# Antibody mutations at the interface with a bacterial translational machinery protein

The target was a bacterial translational machinery protein: MNNYVVWLDSKDAHIFSLKTTGIEKTHLKKSESDHHRTPKSDMHKDKNAEPYYHHLAERLKDADQVLLMGPGLAKTHFKDYLDSHEANTLAKKIIGIETVEKMTENQIMASARKFFKHYDLFNSPI

The starting antibody Fv, with its heavy chain (HC) and light chain (LC) each numbered sequentially, was: VH: QVQLVQSGAEVKKPGASVKVSCKAFGYAFEYSTSHWVRQAPGQGLEWVGWILAGRGRTNYAQKFQGRVTMTRDTSISTAYMELSRLRSDDTAVYYCARFGFIFGTTDIWGQGTMVTVSS VL: DIQMTQSPSSVSASVGDRVTIACRASESIDGFLNWYQQRPGKAPQLLIYADSILKSGVPSRFSGSGSGTDFTLTINSLQPEDFATYYCQQLNYRTLTFGGGTKLEIK

In silico complex, binder last:
């Protein structure tokens, strides 16, 4: 069972794999590669964030269950991205979205283990 | 803003039922657990149960088994608690709340719904 | 169900005093102990989670300690605004239980 917890905001994502032992941490920064504005129209919905969410989704391709955490709307926007681009795959693996205070890595991991244990007990097929 | 807004106060006679609603704003309701907690006047907090918004699965405190039903409507982000066969000792403020199972999750409480059971 | 026993049921203290409130669980609750403050007419507010971690914005005069079945909330240098009722709460994987509460009265 490949369980992931992702703590993210609009700038950074911290990815934690909850495999048998240890923490595998990956840190993603939002790309700021576009220094030009298109003068034709100002349609800046989530375009600048799509490479960031795409890269994040690529890092989660082998996930069985994913918990999203963070203080702001980025986790919700990422879920919206997945619903649009990964609707039948990764979007279905998101099992929780939690608004949280700033946390240490140890607190994130401990919280995630509690969450996945609770989820497995009450949402197991059996 | 993140908040829970409950339905208004109710006055009921013994033997009746009451259904309280709790509408969620500003978070992913379908991934959340809604808890119900009551407090009789001058008394402590008493957990009634929870419902998982996504799957509708419930767990009730033993004291309320057979008298409470929790439901939800995810299309309007609303949880419901119905308590039947009311008696005078069911008089209480009923809160809906979202508690986190994880560190750093902010608790969110509704404003409370006063239910008065009297002849 | 896990039973939570809280003592004392009430305490009177002066500003500046140290107050200690005890909470005992009927079985080990392994990092699932929270402390709440409730002012009259208000919903409860979380003070401490995971046995000992202060919620952001809570004054450092509050502390939580203990493990297993025995837990303590301590308020150092009591302030007038600390007049309230305090509850311990377990939130395990299945159920939630509150202690009976401790009413703190300021002299």
């Amino acid at each position: 069972m490949n369980n992931y917890v992702v703590w993210l905001d609009s700038k950074d994502a911290h990815i934690f794999s909850l495999k048998t032992t240890g923490i595998e941490k990956t840190h993603l920064k939002k790309s700021e590669s576009d220094h030009h504005r298109t003068p034709k129209s100002d349609m800046h919905k989530d375009k600048n964030a799509e490479p960031y969410y795409h890269h994040l989704a690529e890092r989660l391709k082998d996930a069985d269950q994913v918990l999203l955490m963070g203080p702001g709307l980025a986790k919700t926007h990422f879920k919206d991205y997945l619903d649009s681009h990964e609707a039948n795959t990764l979007a279905k693996k998101i099992i929780g979205i939690e608004t949280v205070e700033k946390m240490t890595e140890n607190q994130i991991m401990a919280s995630a283990r509690k969450f996945f244990k609770h989820y497995d007990l009450f949402n197991s097929p059996i | 803003q993140v908040q829970l807004v409950q339905s208004g106060a109710e006055v009921k006679k013994p033997g009746a039922s009451v259904k309280v609603s709790c509408k969620a704003f500003g978070y992913a309701f379908e991934y959340s657990t809604s808890h119900w907690v009551r407090q009789a006047p001058g008394q402590g907090l008493e957990w009634v149960g929870w419902i998982l918004a996504g799957r509708g699965r419930t767990n009730y405190a033993q004291k309320f088994q057979g008298r409470v039903t929790m439901t939800r409507d995810t299309s309007i982000s609303t949880a419901y608690m119905e308590l039947s066969r009311l008696r005078s000792d069911d008089t209480a403020v009923y809160y809906c709340a979202r508690f986190g199972f994880i560190f750093g999750t902010t608790d969110i409480w509704g404003q409370g719904t006063m239910v008065t059971v009297s002849s | 169900d896990i039973q939570m026993t809280q003592s004392p049921s009430s305490v009177s203290a002066s500003v500046g005093d140290r107050v200690t409130i005890a909470c005992r669980a009927s079985e080990s609750i392994d990092g699932f102990l929270n402390w709440y403050q409730q002012r009259p007419g208000k919903a409860p507010q979380l003070l401490i989670y995971a046995d000992s971690i202060l919620k952001s914005g809570v004054p450092s005069r509050f502390s939580g300690s203990g493990s297993g079945t025995d837990f303590t909330l301590t308020i150092n240098s009591l302030q007038p605004e600390d007049f309230a009722t305090y509850y311990c709460q377990q939130l395990n994987y299945r159920t939630l239980t509150f202690g009976g509460g401790t009413k703190l009265e300021i002299k």

Nothing here was measured; every structure and outcome is a computed prediction.

## HC L52M + HC G104A + LC I53L

This variant was judged about neutral for predicted binding. In CDR-H2, methionine only grazed target H118 and N123, as leucine had, and LC L53 inherited the contact with target Q107. HC A104 lost glycine's backbone hydrogen bond to target E101, and the HC R98 salt bridge to target E98 disappeared. New packing of HC I102 on target L67 may have compensated. The starting design remained the reference.

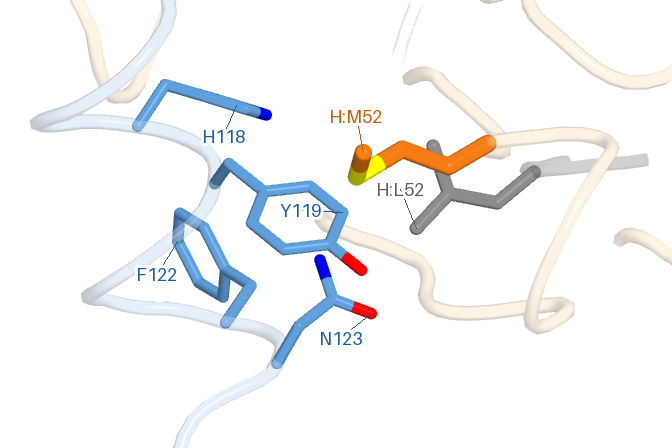
HC L52M is shown with the old side chain in gray, the new in orange, and target H118, Y119, F122 and N123 in blue. Throughout, dashed lines are the polar contacts of just the one model drawn; the text follows the consensus of the predictions, so the two can differ.

## HC Y31E + HC F101Y

Compared with the reference, this pair produced looser predicted binding. HC Y31 in CDR-H1 had covered target I94 through I97 and hydrogen-bonded to K79, while HC F101 in CDR-H3 had rested on target H118. The variant could not be placed reliably, but a carboxylate was plausibly a poor substitute for a ring among isoleucines.

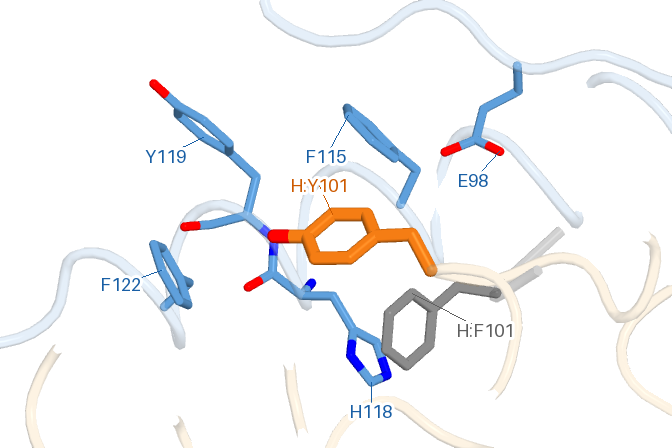
HC F101Y is shown with target E98, F115, H118, Y119 and F122.

## HC Y31T + HC F101W + LC Y49H

The modelled effect of these mutations was a probable impairment. No dependable pose emerged. Threonine may have been too small to cover target I94 through I97, or tryptophan too bulky beside target H118. Framework residue LC Y49 had only brushed target E101.

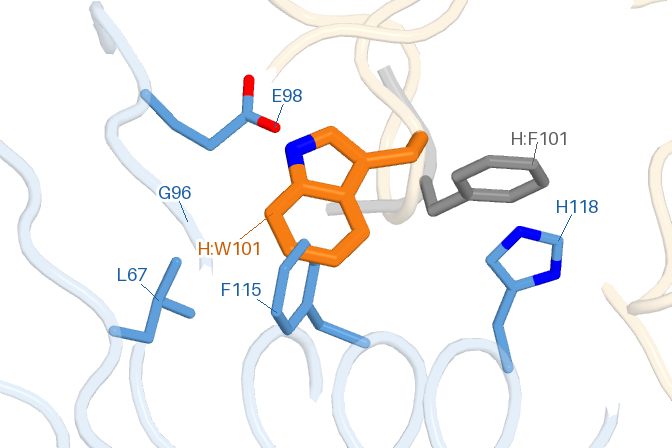
HC F101W is laid onto the earlier pose near target L67, G96, E98, F115 and H118.

## HC G104N + LC F32Y

The net result was improved predicted binding, and this variant became the reference. The pose shifted, and HC 104 exchanged its backbone bond with target E101 for a hydrogen bond to the helical target residue H118. LC Y32 lost phenylalanine's contact with target K114, and the HC R98 salt bridge broke.

In return, HC F101 reached target F122, while HC R57 and LC R94 bonded to the target backbone at S124 and L121, respectively. A better hold on the target's C-terminal end may have outweighed the losses.

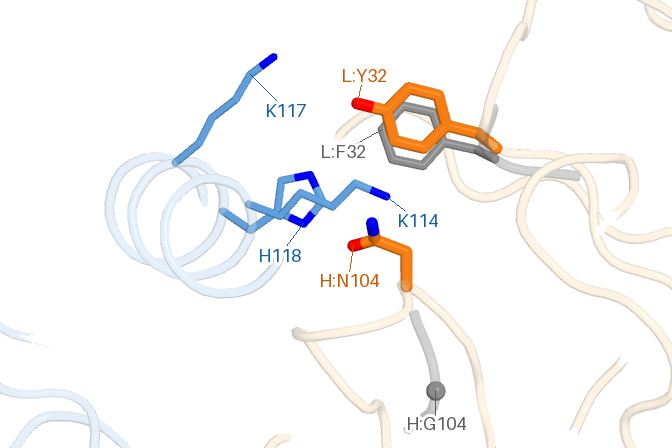
HC G104N + LC F32Y is shown near target K114, K117 and H118, with the old binder laid onto the new pose.

## HC F101L + HC I102R + LC R94G

This combination was predicted to weaken binding greatly. In the reference, HC F101 lay against target F115, H118 and F122, and HC I102 against target E98 and S111. LC R94 in CDR-L3 hydrogen-bonded to target L121 and S124. Glycine removed that side chain, and arginine brought charge to a packing position, but without a reliable pose the cause stayed uncertain.

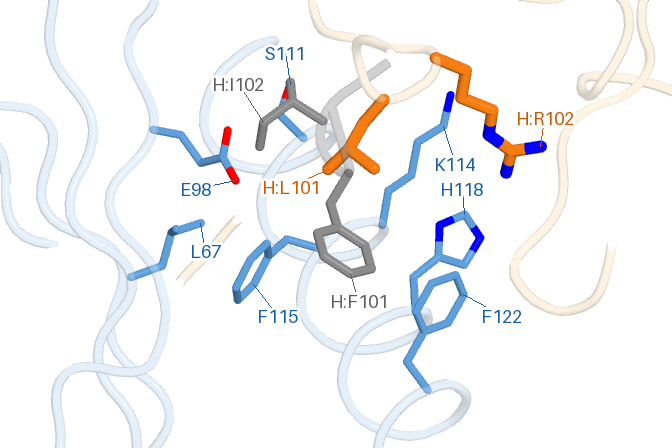
HC F101L + HC I102R is laid onto the earlier pose near target E98, S111, F115, H118 and F122.

## HC T33V + HC R55K + HC I102R

These mutations counted as a heavy loss for predicted binding. HC T33 had skimmed target F122, and HC R55 had hydrogen-bonded to target N123. Again no trustworthy complex was obtained. Both variants carrying HC I102R fared badly, suggesting that a long cation did not suit this site despite nearby target E98.

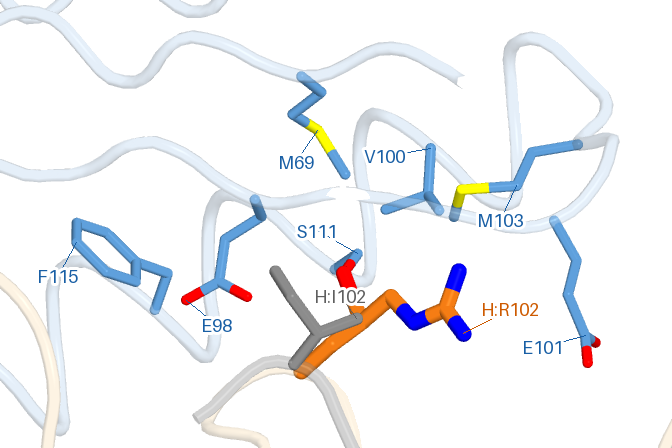
HC I102R is shown among target residues including M69, E98, S111 and F115.

## HC W50V + LC Y32S

Relative to the reference, this pair gave looser computed binding. The indole of HC W50 had lain against target F122, whereas the smaller valine found no stable partner. LC R94 also lost its bond to the target L121 backbone. Neither tyrosine nor serine at LC 32 held a steady contact, so the missing indole was the likelier cause.

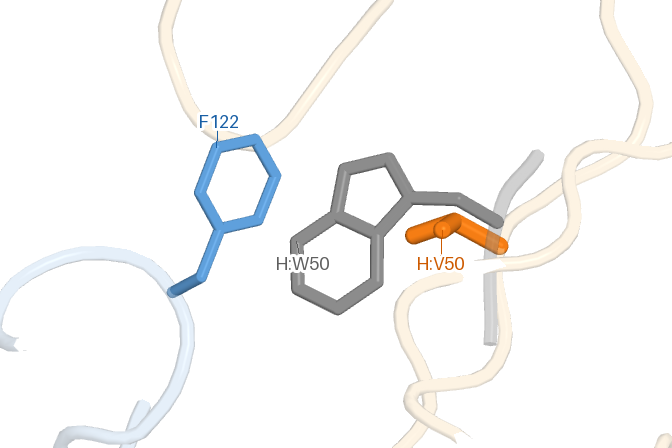
HC W50V is shown beside target F122.

## HC Y31F + HC R55K + HC N104E

The prediction for this trio was a probable improvement, making it the new reference. HC F31 kept the packing on target K79 and I94 through I97 without tyrosine's hydrogen bond. HC K55 still touched target N123 but lacked arginine's hydrogen bonds, and HC E104 gave up the bond to target H118.

The gain may instead have come from a shifted pose. HC I102 now met target K114 and H118, and HC F103 reached target M69, while HC F101 withdrew from the surface. No single mutation could be credited.

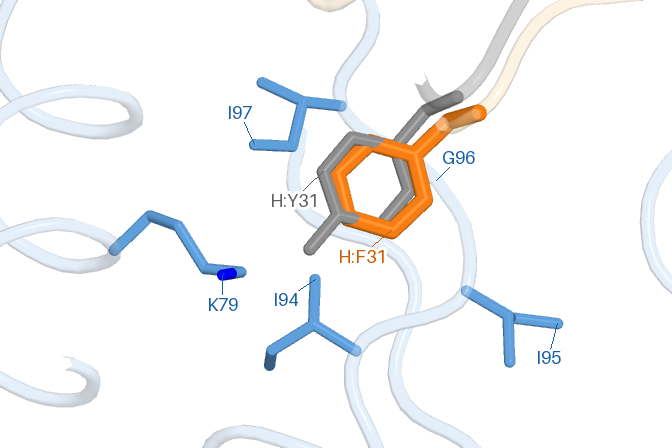
HC Y31F is shown with target K79 and I94 through I97.

## HC T33V + HC F101L

The outcome was much poorer predicted binding. Locally, both residues gained contact: valine packed on target F122, which threonine had only grazed, and leucine met target H118, whereas phenylalanine had lacked a steady partner. Elsewhere, HC T106 lost its hydrogen bond to target E98, and LC L91 and R94 lost packing on target F122 and L121. The local gains apparently came at their neighbors' expense.

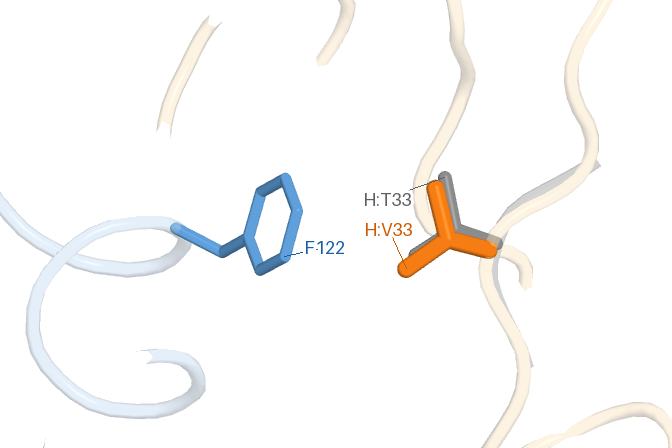
HC T33V is shown beside target F122.

## HC F101L + LC R94G

In the calculations, this pair weakened binding sharply. LC R94 had hydrogen-bonded to the backbone of target L121, S124 and P125 and packed against L121 and I126. Arginine suits the exposed carbonyls at a helix end, and glycine could offer nothing comparable. No reliable pose was found, however, and HC F101L may have shared the blame.

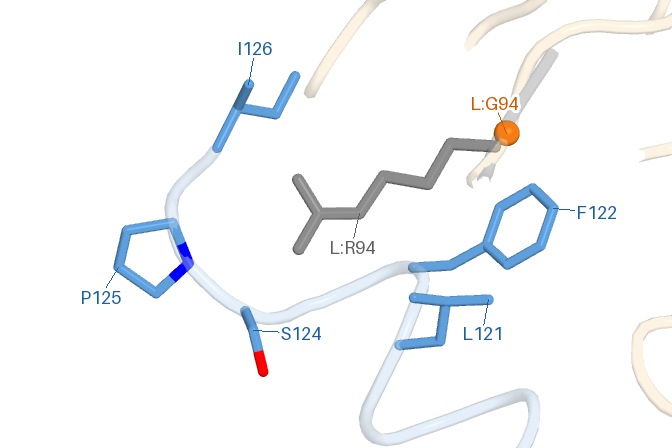
LC R94G is laid onto the earlier pose near target L121, F122, S124, P125 and I126.

## HC A28F + HC F31Y

This variant was a gain for predicted binding and became the reference. Alanine at HC 28 had touched only target I97, whereas phenylalanine spanned from that strand residue to T76 and K79 on a target helix. The restored HC Y31 packed just as F31 had. The added ring was thus the likelier source of the gain, which came despite LC R94 losing its packing on target L121.

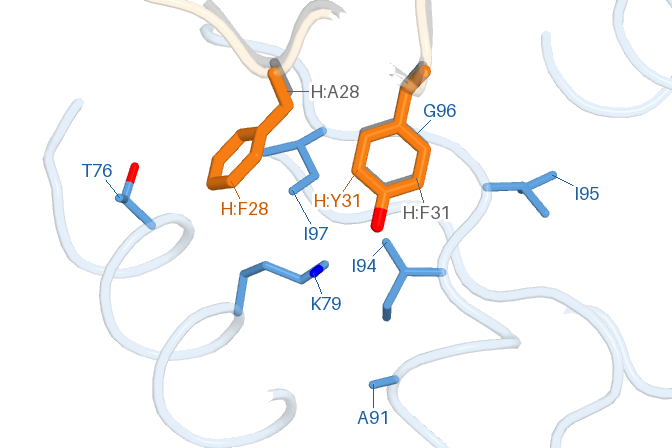
HC A28F + HC F31Y is shown with target T76, K79, A91 and I94 through I97.

## HC F101L + LC Y32E

Against the reference, these mutations produced far looser modelled binding. Leucine settled on target E98 and F115, where phenylalanine had merely brushed H118. LC E32 lost tyrosine's packing on target K114 and formed no salt bridge despite the complementary charge. HC I102 also left target K114 and H118, suggesting a poorer fit along that helix.

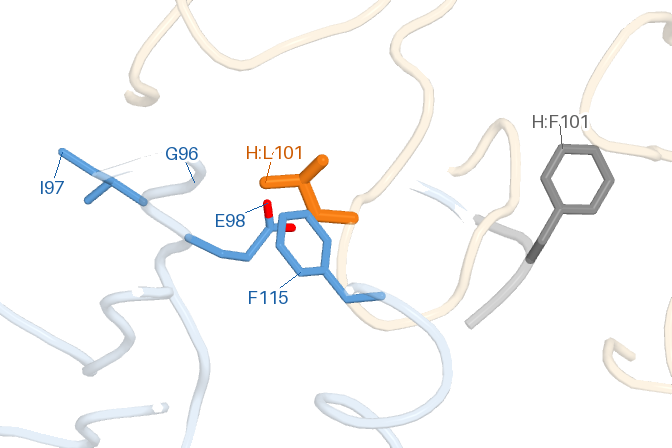
HC F101L is shown near target G96, I97, E98 and F115, with the old binder laid onto the new pose.

## HC E104G + LC I53T

A large impairment was the predicted effect of this pair. Neither original residue had a steady target contact, threonine gained none, and glycine only skimmed target V100 and E101, so direct contacts did not explain the result. Glycine may have let CDR-H3 rearrange, since HC I102 left target K114 and H118, and HC F103 traded target M69 for Q107.

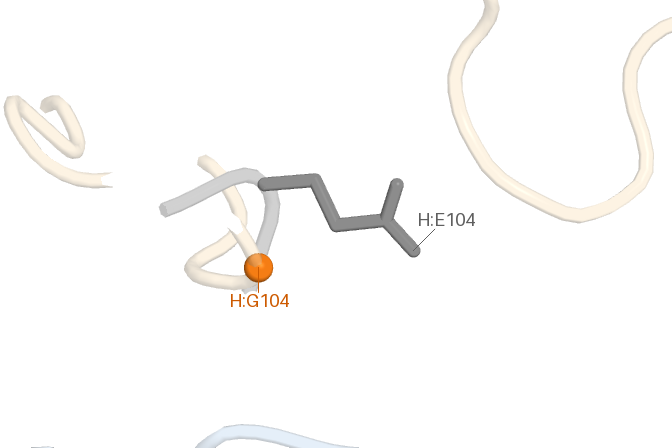
HC E104G is shown with the old binder laid onto the new pose and no target residue near enough to draw.

## HC E30D + LC R94L

On balance, predicted binding was poorer. The shorter HC D30 lost a marginal contact with target K79. LC L94 packed on target L121 and F122 but could not reproduce arginine's bonds to the backbone of target L121, S124 and P125. Nonpolar contact seemed an inadequate replacement for hydrogen-bond donors there.

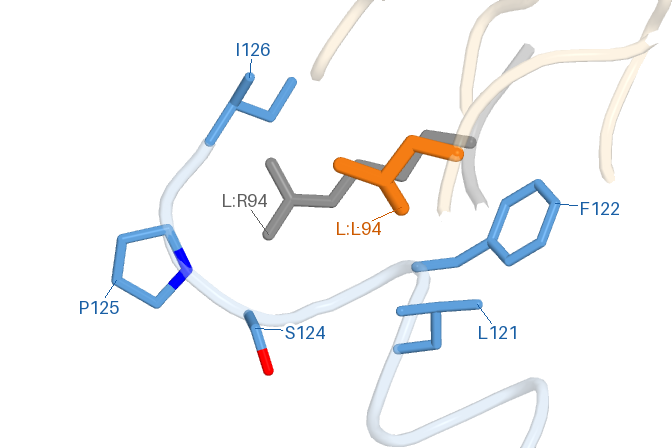
LC R94L is shown with target L121, F122, S124, P125 and I126.

## HC K55Q + LC Y32Q

The two glutamines were predicted to weaken binding severely. HC Q55 barely reached target N123, against which lysine had packed, and LC Q32 lost the ring's contact with target K114. The pose shifted, bringing HC F101 onto target F115, H118 and F122 as HC I102 left target K114 and F115. Either original residue may have helped to orient the antibody.

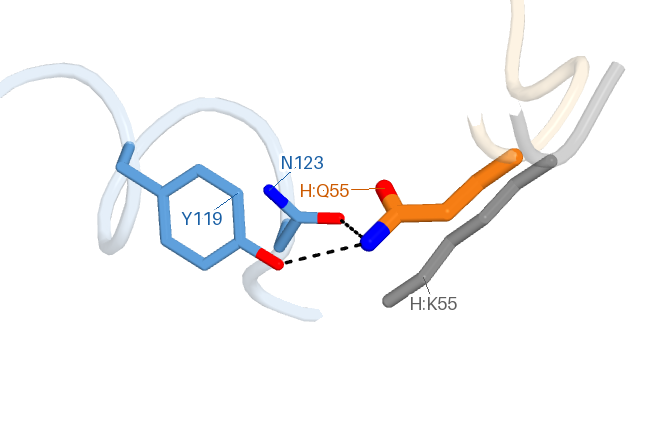
HC K55Q is shown with target Y119 and N123.

## HC T33V + HC F103L + HC T105A

This trio amounted to a major loss for predicted binding. HC V33 preserved the contact with target F122. HC F103 had nestled among target M69, E98, V100 and S111, but leucine held none of them, and HC A105 lost threonine's hydrogen bond to the target T99 backbone. Together these losses probably loosened CDR-H3 from the target's strands.

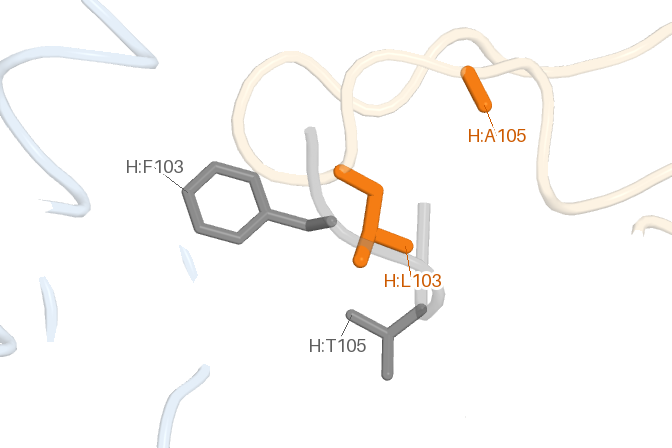
HC F103L + HC T105A is shown with the old binder laid onto the new pose and no target residue near enough to draw.

## HC A28F + HC R55K + HC G104E + LC F32Y

The best design carried these four net mutations. Its predicted binding was far better than the starting design's, and its interface was modelled with moderate confidence.

Its sequence was: VH: QVQLVQSGAEVKKPGASVKVSCKAFGYFFEYSTSHWVRQAPGQGLEWVGWILAGKGRTNYAQKFQGRVTMTRDTSISTAYMELSRLRSDDTAVYYCARFGFIFETTDIWGQGTMVTVSS VL: DIQMTQSPSSVSASVGDRVTIACRASESIDGYLNWYQQRPGKAPQLLIYADSILKSGVPSRFSGSGSGTDFTLTINSLQPEDFATYYCQQLNYRTLTFGGGTKLEIK

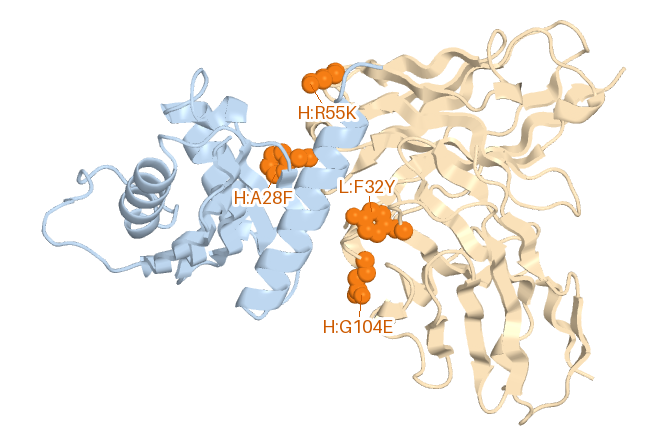
The whole final complex is shown with the target in pale blue, the binder in pale orange, and side chains that differ from the start as orange spheres.

## What the target asked of a binder

Because mutations always came in groups, preferences at single positions remained inferences. The predictions favored aromatic rings at HC 28 and 31, over target K79 and I94 through I97, and at HC 103, against target M69 and V100. Nearby, threonines at HC 105 and 106 hydrogen-bonded to target T99 and E98.

Along the target's last helix, the favored arrangement placed nonpolar HC I102 against target S111, K114, F115 and H118, LC Y32 on target K114, and HC W50 on target F122. At the helix end, it used a long basic residue at HC 55 beside target N123, with arginines at HC 57 and LC 94 bonding to the target backbone. HC F101 and E104 appeared worth keeping despite little direct contact.

The predictions disfavored variants that replaced the rings with smaller or charged side chains, altered HC F101, put arginine at HC 102, returned glycine to HC 104, or removed the hydrogen-bond donors of LC R94.